The difficulty of this site is that charge and grease are closely mixed. On the target, basic residues (Lys77, Arg79, Arg86) alternate with an acid (Glu81) and with the less polar surfaces of Tyr74, Ala78 and Leu85, so a binder has to pair charges and bury nonpolar side chains within the same small patch. The target is the citrate lyase acyl carrier protein from the Asgard group, possibly only one domain of it. Every structure and every binding outcome described here comes from a structure prediction model; nothing was measured in an assay.

Target sequence: MKIKKSAQAGSLESCDILISVEPNKQGSGVEINLDSPAYKQFGQQILEEIKEIVEKMNIQDVKIDAIDKGSLSYTIKARTETALLRASESEEDNE

Starting binder, a minibinder of 85 residues: SKKKEEKFKPILKLLIKYGKDLKKKNKKIFDKVVKKIKSKIKSNPDETADKILDLIYMLGENLSSPSAKKVLKIARKQLKKIIKQ

Here is the predicted structure of the unmutated complex.
Amino acid sequence: MKIKKSAQAGSLESCDILISVEPNKQGSGVEINLDSPAYKQFGQQILEEIKEIVEKMNIQDVKIDAIDKGSLSYTIKARTETALLRASESEEDNE
Amino acid sequence: SKKKEEKFKPILKLLIKYGKDLKKKNKKIFDKVVKKIKSKIKSNPDETADKILDLIYMLGENLSSPSAKKVLKIARKQLKKIIKQ
């Protein structure tokens, strides 16, 4: 699946995470920037959860900006998946 | 849009049914998200989709029965279809 446009999921509300995605240059890989009040303690875990969804969706080149406001793991995964779906090429458009 | 609202409703009803199997603390969190979805389902389809996927992940992490897993797979597939329209 390929990232074709910019898109977002989530919000800046308490207990949410705003995931913004955009295309990256072919071959540039996955670039993730994380802003979190819990960066020191949980930043690596948050980054790994975002990366897990990117890999599961078979995406090779994407820029992701994440603004965490105290979100839980299920929300991190849900927002990442939704943002990537919104930004991806629709397979149904090719048929 | 109004078309997306009609497609979200069956998914939400199905997830609420399985939400009854959550432990009390998780059920409270689940029900708060359901309330938020119902208040936004007509006016904000993007927020509705975001929060329906919250429910799917919550149920997937807390329910292990084969029937729940099959239903969540179906719900995710339907939600993906709505998101990509």

In the starting model, helix 3 of the binder carried most of the interface. Its Asp46 and Asp50 formed salt bridges with target Arg86, and Asp54 formed one with target Arg79. Leu53 packed against Ala78 and Glu81, Tyr57 lay over Tyr74, Lys77 and Ala78 while hydrogen bonding to Glu81, and Met58 rested on Tyr74. Helix 4 added a salt bridge from Arg76 to Glu81, contacts from Lys80 and Ile83 to Leu85, and one from Lys84 to Ser90. Each step below was built on the working design, meaning the best predicted binder up to that point.

The first step changed the binder by Y57A, and the predicted consequence for binding was a severe impairment. Tyr57, on helix 3, had covered target Tyr74, Lys77 and Ala78 and hydrogen bonded to Glu81. With alanine there, the model could not place the residue dependably. A likely reason is lost bulk, since alanine is too small to cover the same surface. The working design stayed as it was.

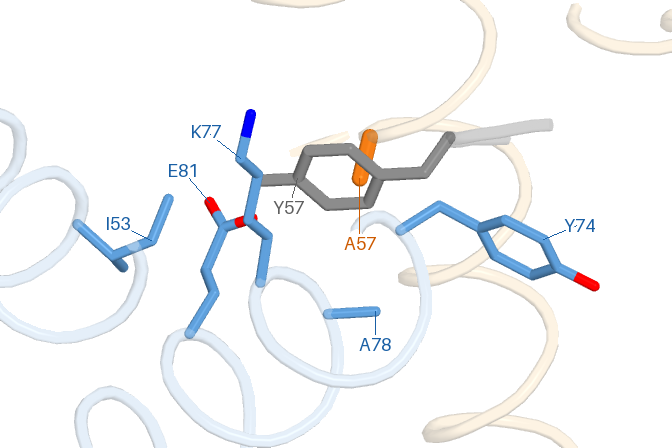
Binder mutation Y57A, with the old side chain in gray, the new one in orange and target residues Tyr74, Lys77, Ala78 and Glu81 in blue. The close-ups each come from a single predicted structure, whose polar contacts are dashed; the text follows the consensus of the predictions, so the two can differ.

Judged against the working design, Y57F together with R76W was predicted to confer much weaker binding to the target. Phenylalanine keeps the ring of Tyr57 but not the hydroxyl, while tryptophan at position 76 of helix 4 removes the positive charge that had paired with target Glu81. Neither new residue was placed with confidence. Loss of that charge pair may have contributed, but the two mutations were not separated. Neither was kept.

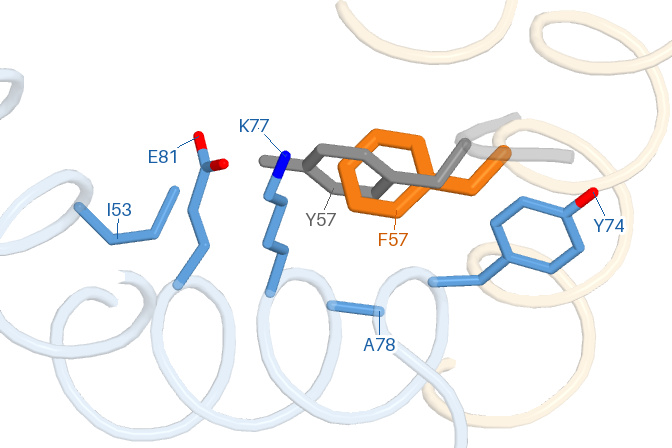
Binder mutation Y57F, shown near target residues Tyr74, Lys77, Ala78 and Glu81.

When I83H was introduced into the working design, predicted binding to the target declined sharply. Ile83 sits on helix 4, where it had packed against target Leu85; the position of the histidine could not be modelled reliably. Histidine is more polar than isoleucine and probably a poorer partner for a leucine. The isoleucine remained.

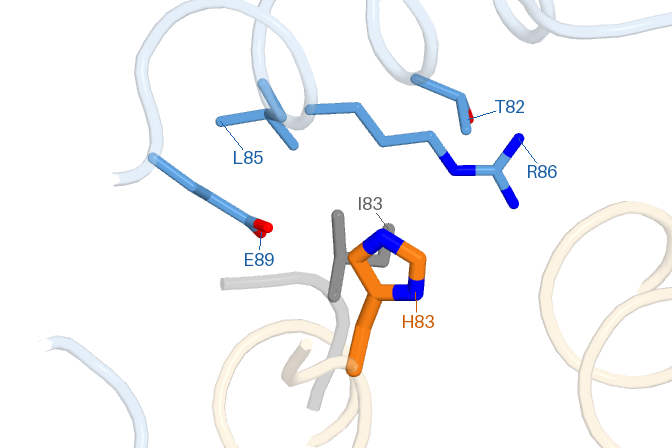
Binder mutation I83H, shown near target residues Thr82, Leu85, Arg86 and Glu89.

Probably, D54A with K80F leaves the binder holding the target far less tightly, according to the model. Asp54, on helix 3, had packed on target Tyr74 and paired with Arg79, and Lys80, on helix 4, had packed on Leu85. The prediction gave no trustworthy contacts for either replacement. Alanine cannot offer Arg79 a negative charge, which is a plausible cause, though the share due to K80F is unknown. Both mutations were dropped.

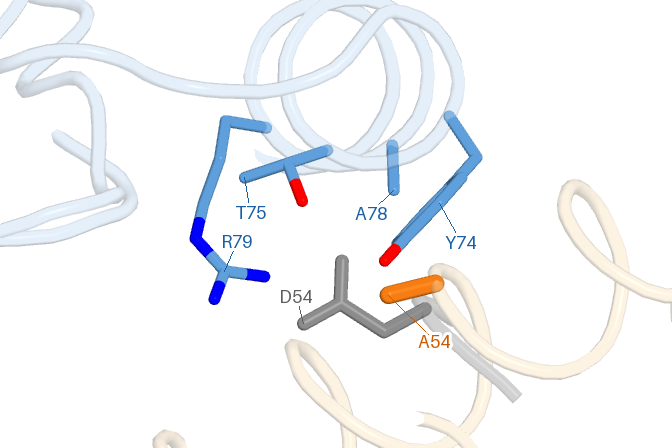
Binder mutation D54A, shown near target residues Tyr74, Thr75, Ala78 and Arg79.

The next step changed the binder by D50T and D54N, and what followed for predicted binding was again a large impairment. Asp50 had been a busy residue: its side chain hydrogen bonded to the backbone of target Gly10 and formed a salt bridge with Arg86, while its own backbone hydrogen bonded to Arg79. Asp54 had its salt bridge with Arg79. The new residues had no dependable placement. Both replacements are uncharged, so the basic side chains opposite probably lost their partners. The two aspartates stayed.

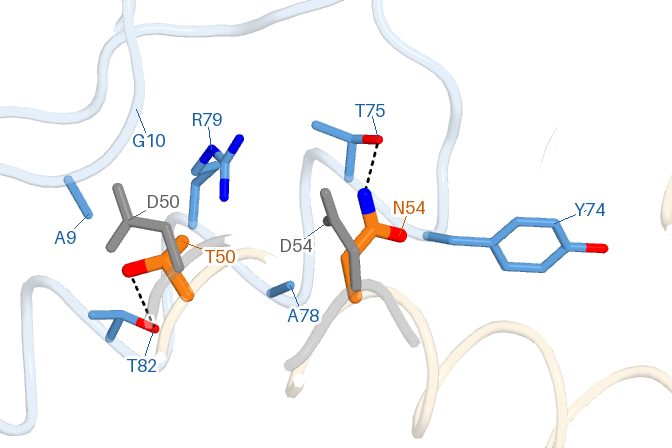
Binder mutations D50T and D54N, shown near target residues Ala9, Gly10, Tyr74, Arg79 and Thr82.

Judged against the working design, D54W was predicted to confer greatly diminished binding to the target. Here the contacts could be read. Trp54 still packed on target Tyr74 and gained contact and a hydrogen bond with Thr75, but the salt bridge to Arg79 was gone. Asp50 took up a salt bridge with Arg79, yet lost its hydrogen bond to the Gly10 backbone and its own backbone bond to Arg79. The inference is that added aromatic surface did not make up for the missing acid. Asp54 was retained.

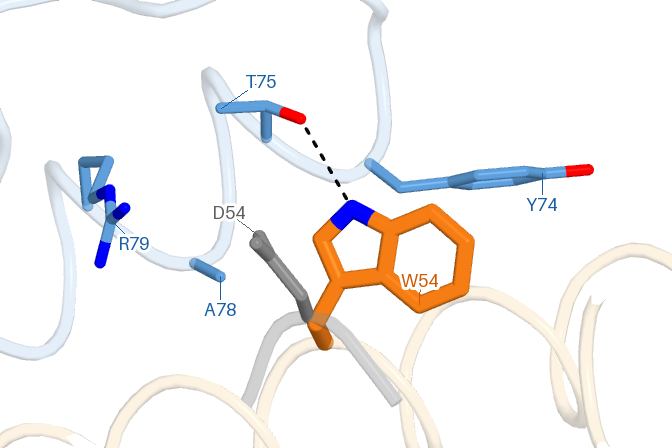
Binder mutation D54W, shown near target residues Tyr74, Thr75, Ala78 and Arg79.

When I29E was introduced into the working design, predicted binding to the target improved. Ile29, on helix 2, had only grazed target Tyr74, whereas Glu29 formed a hydrogen bond with it. Isoleucine's side chain cannot hydrogen bond and glutamate's can, which probably suits the tyrosine hydroxyl. I29E was carried forward.

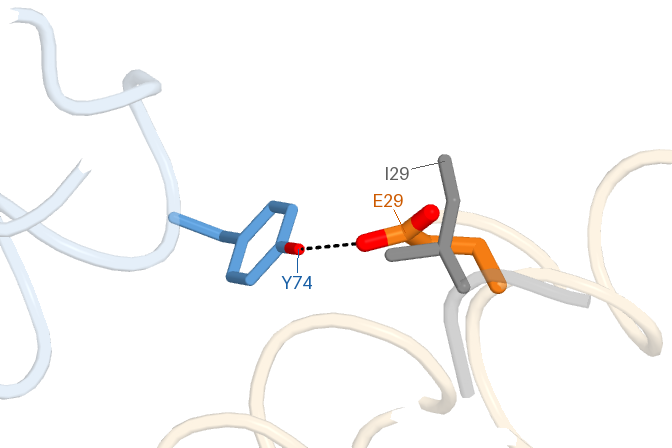
Binder mutation I29E, shown near target residue Tyr74.

Probably, E61I with Q85Y leaves the binder gripping the target much less tightly, by the model's estimate. Glu61, near the end of helix 3, had made only slight contact with target Tyr74 and Lys77; Ile61 kept just the touch on Tyr74. Position 85, at the binder's tail, had no lasting contact before or after. Losing a negative charge near Lys77 may matter, but such small contact changes do not fully explain so large a drop. Neither mutation was kept.

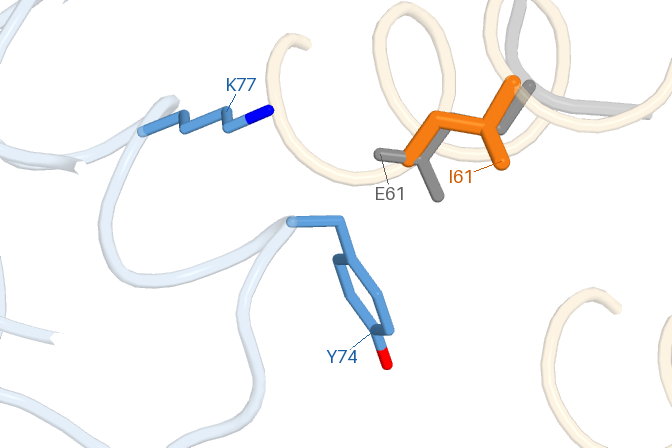
Binder mutation E61I, shown near target residues Tyr74 and Lys77.

The binder was then changed by D50W and E61Q, and the predicted result for binding was a marked impairment. Trp50 packed on target Thr82 and Leu85, giving up the contacts of Asp50 with Ala9, Gly10, Arg79 and Arg86. Gln61 gained a hydrogen bond to Ser73, and the binder's Glu47 formed a salt bridge with Arg86, but Asp46 lost its hold on Arg86 and Ile83 its packing on Leu85. Replacing an acid with a bulky aromatic beside two arginines is the likelier fault, though E61Q cannot be cleared. The working design did not change.

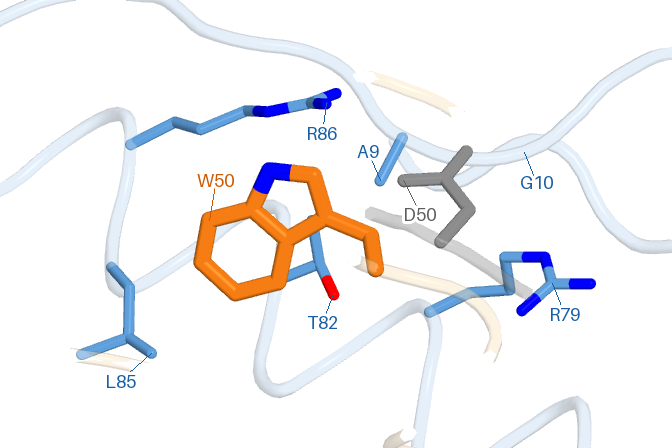
Binder mutation D50W, shown near target residues Ala9, Gly10, Arg79, Thr82, Leu85 and Arg86.

Judged against the working design, K84L was predicted to confer essentially no change in binding to the target. Lys84, on helix 4, had hydrogen bonded to the backbone of target Leu85 and Ser88 and packed on Ser90. Leu84 lost all of that and packed on Glu91 instead. The lysine's hydrogen bonds therefore seem to add little on balance. With nothing gained, Lys84 stayed.

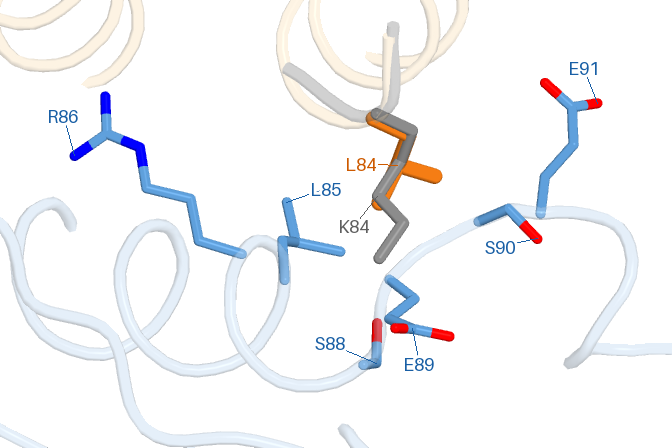
Binder mutation K84L, shown near target residues Leu85, Ser88, Ser90 and Glu91.

When E29D and I83V were introduced into the working design, predicted binding to the target declined, clearly but less drastically than in many other steps. Asp29 no longer held target Tyr74, and Val83 kept its packing on Arg86 but lost Leu85. Both side chains are one carbon shorter than those they replaced, which may leave them short of their partners. Which one cost more is unknown, and both were set aside.

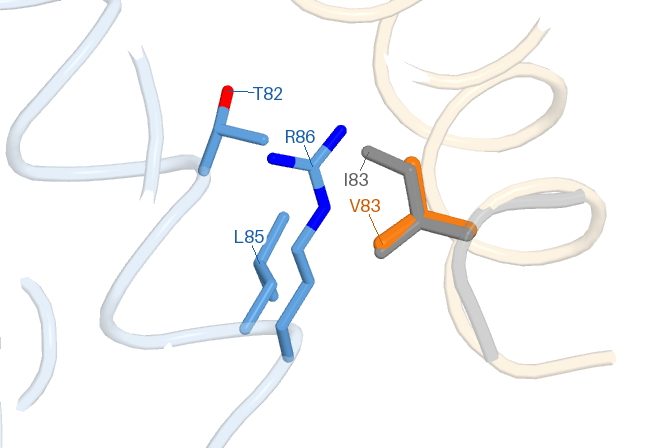
Binder mutation I83V, shown near target residues Thr82, Leu85 and Arg86.

Probably, A49W with M58V leaves the binder holding the target far less tightly in the model's view. Both positions are on helix 3. Trp49 touched target Arg86 as lightly as Ala49 had, and Val58 still packed on Tyr74. The losses came elsewhere: Asp46 no longer packed on Arg86, and Lys84 lost its backbone hydrogen bonds. The large tryptophan may have crowded its neighbours, but the contacts do not settle the matter. Neither mutation was adopted.

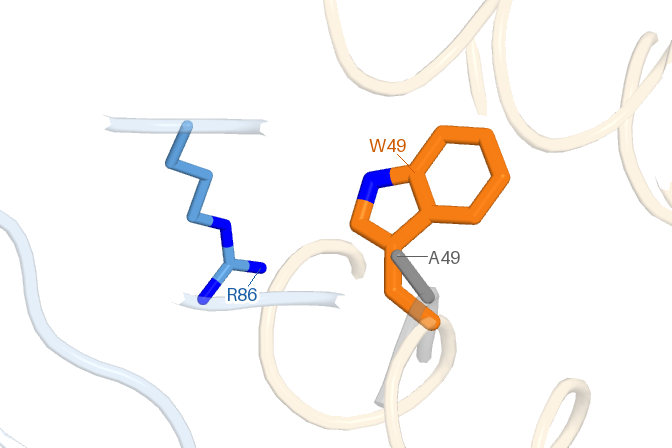
Binder mutation A49W, shown near target residue Arg86.

The binder was next changed by L53P, and the predicted effect on binding was a heavy impairment. Leu53, in the middle of helix 3, had packed on target Ala78 and Glu81; Pro53 kept only Ala78. Asp46 lost its packing on Arg86 and Asp50 its packing on Arg79, although Lys51 gained a salt bridge with Asp16. Proline fits poorly inside a helix, so the helix that carries these contacts was probably disturbed. Leu53 remained.

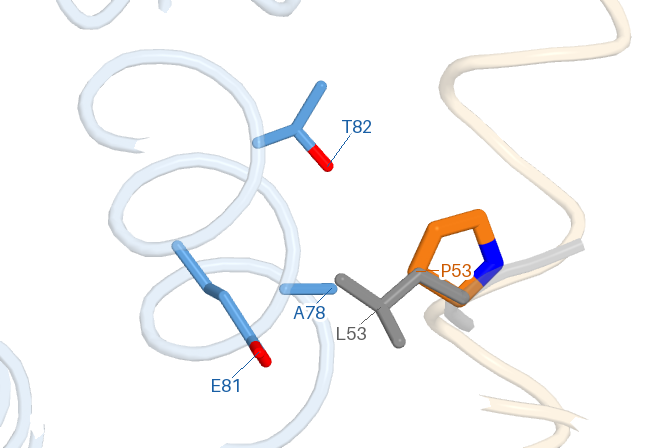
Binder mutation L53P, shown near target residues Ala78, Glu81 and Thr82.

Judged against the working design, E61L with K84E was predicted to confer far weaker binding to the target. Leu61 packed on target Tyr74, and Arg76 added packing on Glu81. Glu84, however, only skimmed Leu85 and Ser90, without the hydrogen bonds of Lys84. Since K84L had been tolerated, lost hydrogen bonds alone are a weak explanation; a new negative charge near the target's Glu91 may be part of it, as may the loss of Glu61. Both mutations were left out.

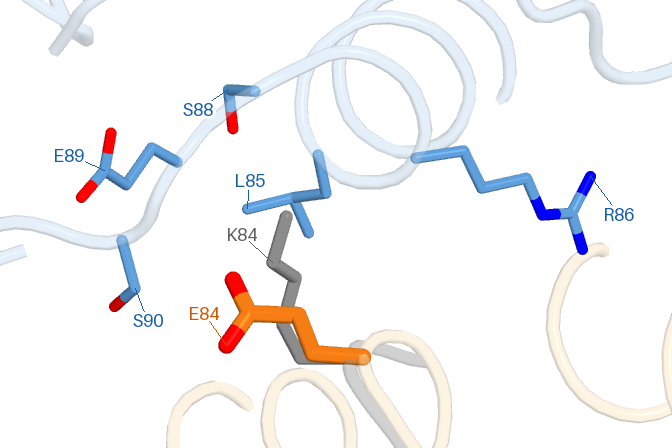
Binder mutation K84E, shown near target residues Leu85, Ser88, Glu89 and Ser90.

When D50Y and Y57H were introduced into the working design, predicted binding to the target fell steeply. Asp50 still had its contacts with target Ala9, Gly10, Arg79 and Arg86, and Tyr57 its packing on Tyr74, Lys77 and Ala78. Neither replacement could be positioned with any certainty. Removing the acid at position 50 is a reasonable suspect, but the pair was not separated. The working design stood.

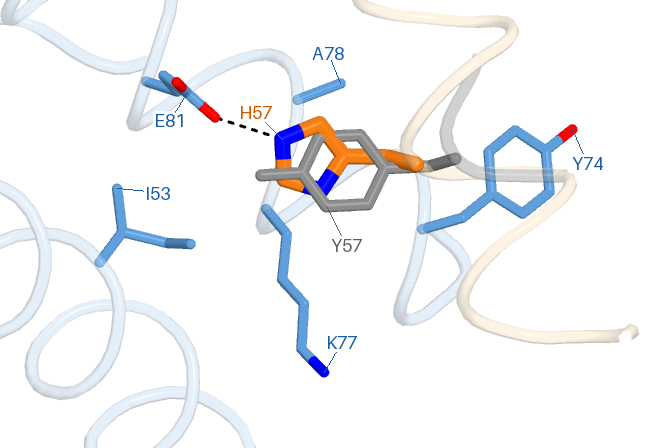
Binder mutation Y57H, shown near target residues Tyr74, Lys77, Ala78 and Glu81.

Probably, Y57V with M58L leaves the binder gripping the target more tightly, as the model sees it. Val57 kept the packing on target Tyr74, Lys77 and Ala78 but gave up the hydrogen bond to Glu81. Leu58 packed on Tyr74 as Met58 had, and Val33, on helix 2, joined them there. The gain may reflect a more nonpolar cluster around Tyr74, with the credit shared between the two mutations. Both were carried forward.

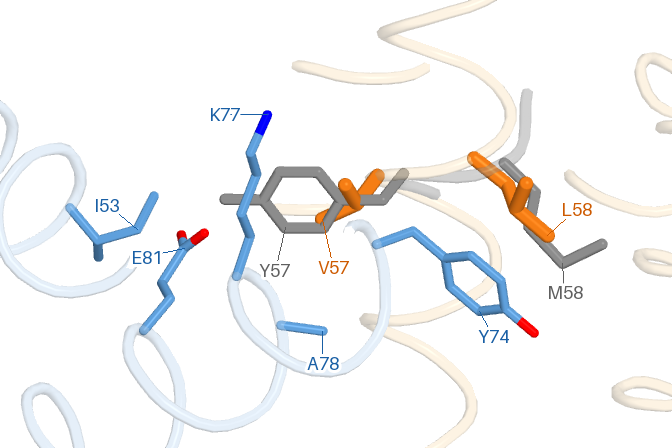
Binder mutations Y57V and M58L, shown near target residues Tyr74, Lys77, Ala78 and Glu81.

The binder was changed by S43T and K80Y, and the predicted outcome for binding was an enhancement. Position 43, in a loop, had no steady contact with the target before or after. Tyr80, on helix 4, kept the packing on target Leu85 and added packing and a hydrogen bond with Glu81, while Lys84 now packed on Leu85 too. A tyrosine can offer both an aromatic face and a hydroxyl, which probably suits this leucine and glutamate. Both mutations were kept, although S43T was never tested alone.

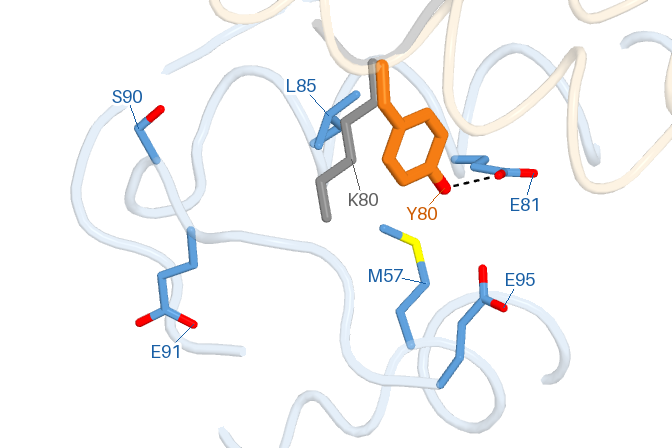
Binder mutation K80Y, shown near target residues Met57, Glu81, Leu85 and Glu95.

That working design is the overall best, predicted to bind far better than the starting one. It carries I29E, S43T, Y57V, M58L and K80Y.

Final binder: SKKKEEKFKPILKLLIKYGKDLKKKNKKEFDKVVKKIKSKIKTNPDETADKILDLIVLLGENLSSPSAKKVLKIARKQLYKIIKQ

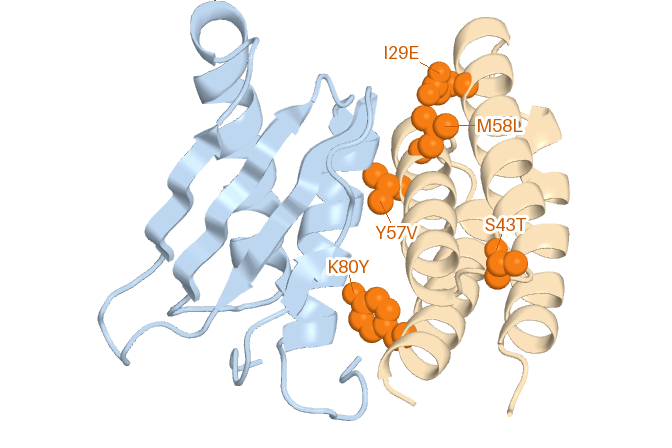
The whole final complex, with the target in pale blue, the binder in pale orange and the side chains that differ from the start as orange spheres.

Taken together, the predictions favor a binder that meets this target's arginines with acids. Asp54 is the best supported, because D54W alone was costly; Asp50 points the same way, though it was only changed in company. Asp46 holds Arg86 in the final model but was never varied. Glu61 pairs with Lys77 there, and every design that replaced it did much worse, always with a second mutation present.

Around Tyr74, the predictions favor nonpolar side chains with some bulk at positions 57 and 58, such as valine and leucine, and a glutamate at position 29 that can reach the tyrosine. Alanine at 57 looks too small, and the hydrogen bond from Tyr57 to Glu81 appears dispensable. Leu53 should stay, and proline should be kept out of that helix.

On helix 4, Ile83 suits Leu85 better than histidine does, and probably better than valine. Tyrosine at 80 looks favorable beside Glu81 and Leu85, and Arg76 is worth keeping for its charge pair with Glu81. Position 84 tolerates lysine or leucine, while glutamate there is best avoided until it has been tried alone. Above all, the predictions warn against trading the helix 3 acids for large aromatics, even when the new side chain finds contacts of its own.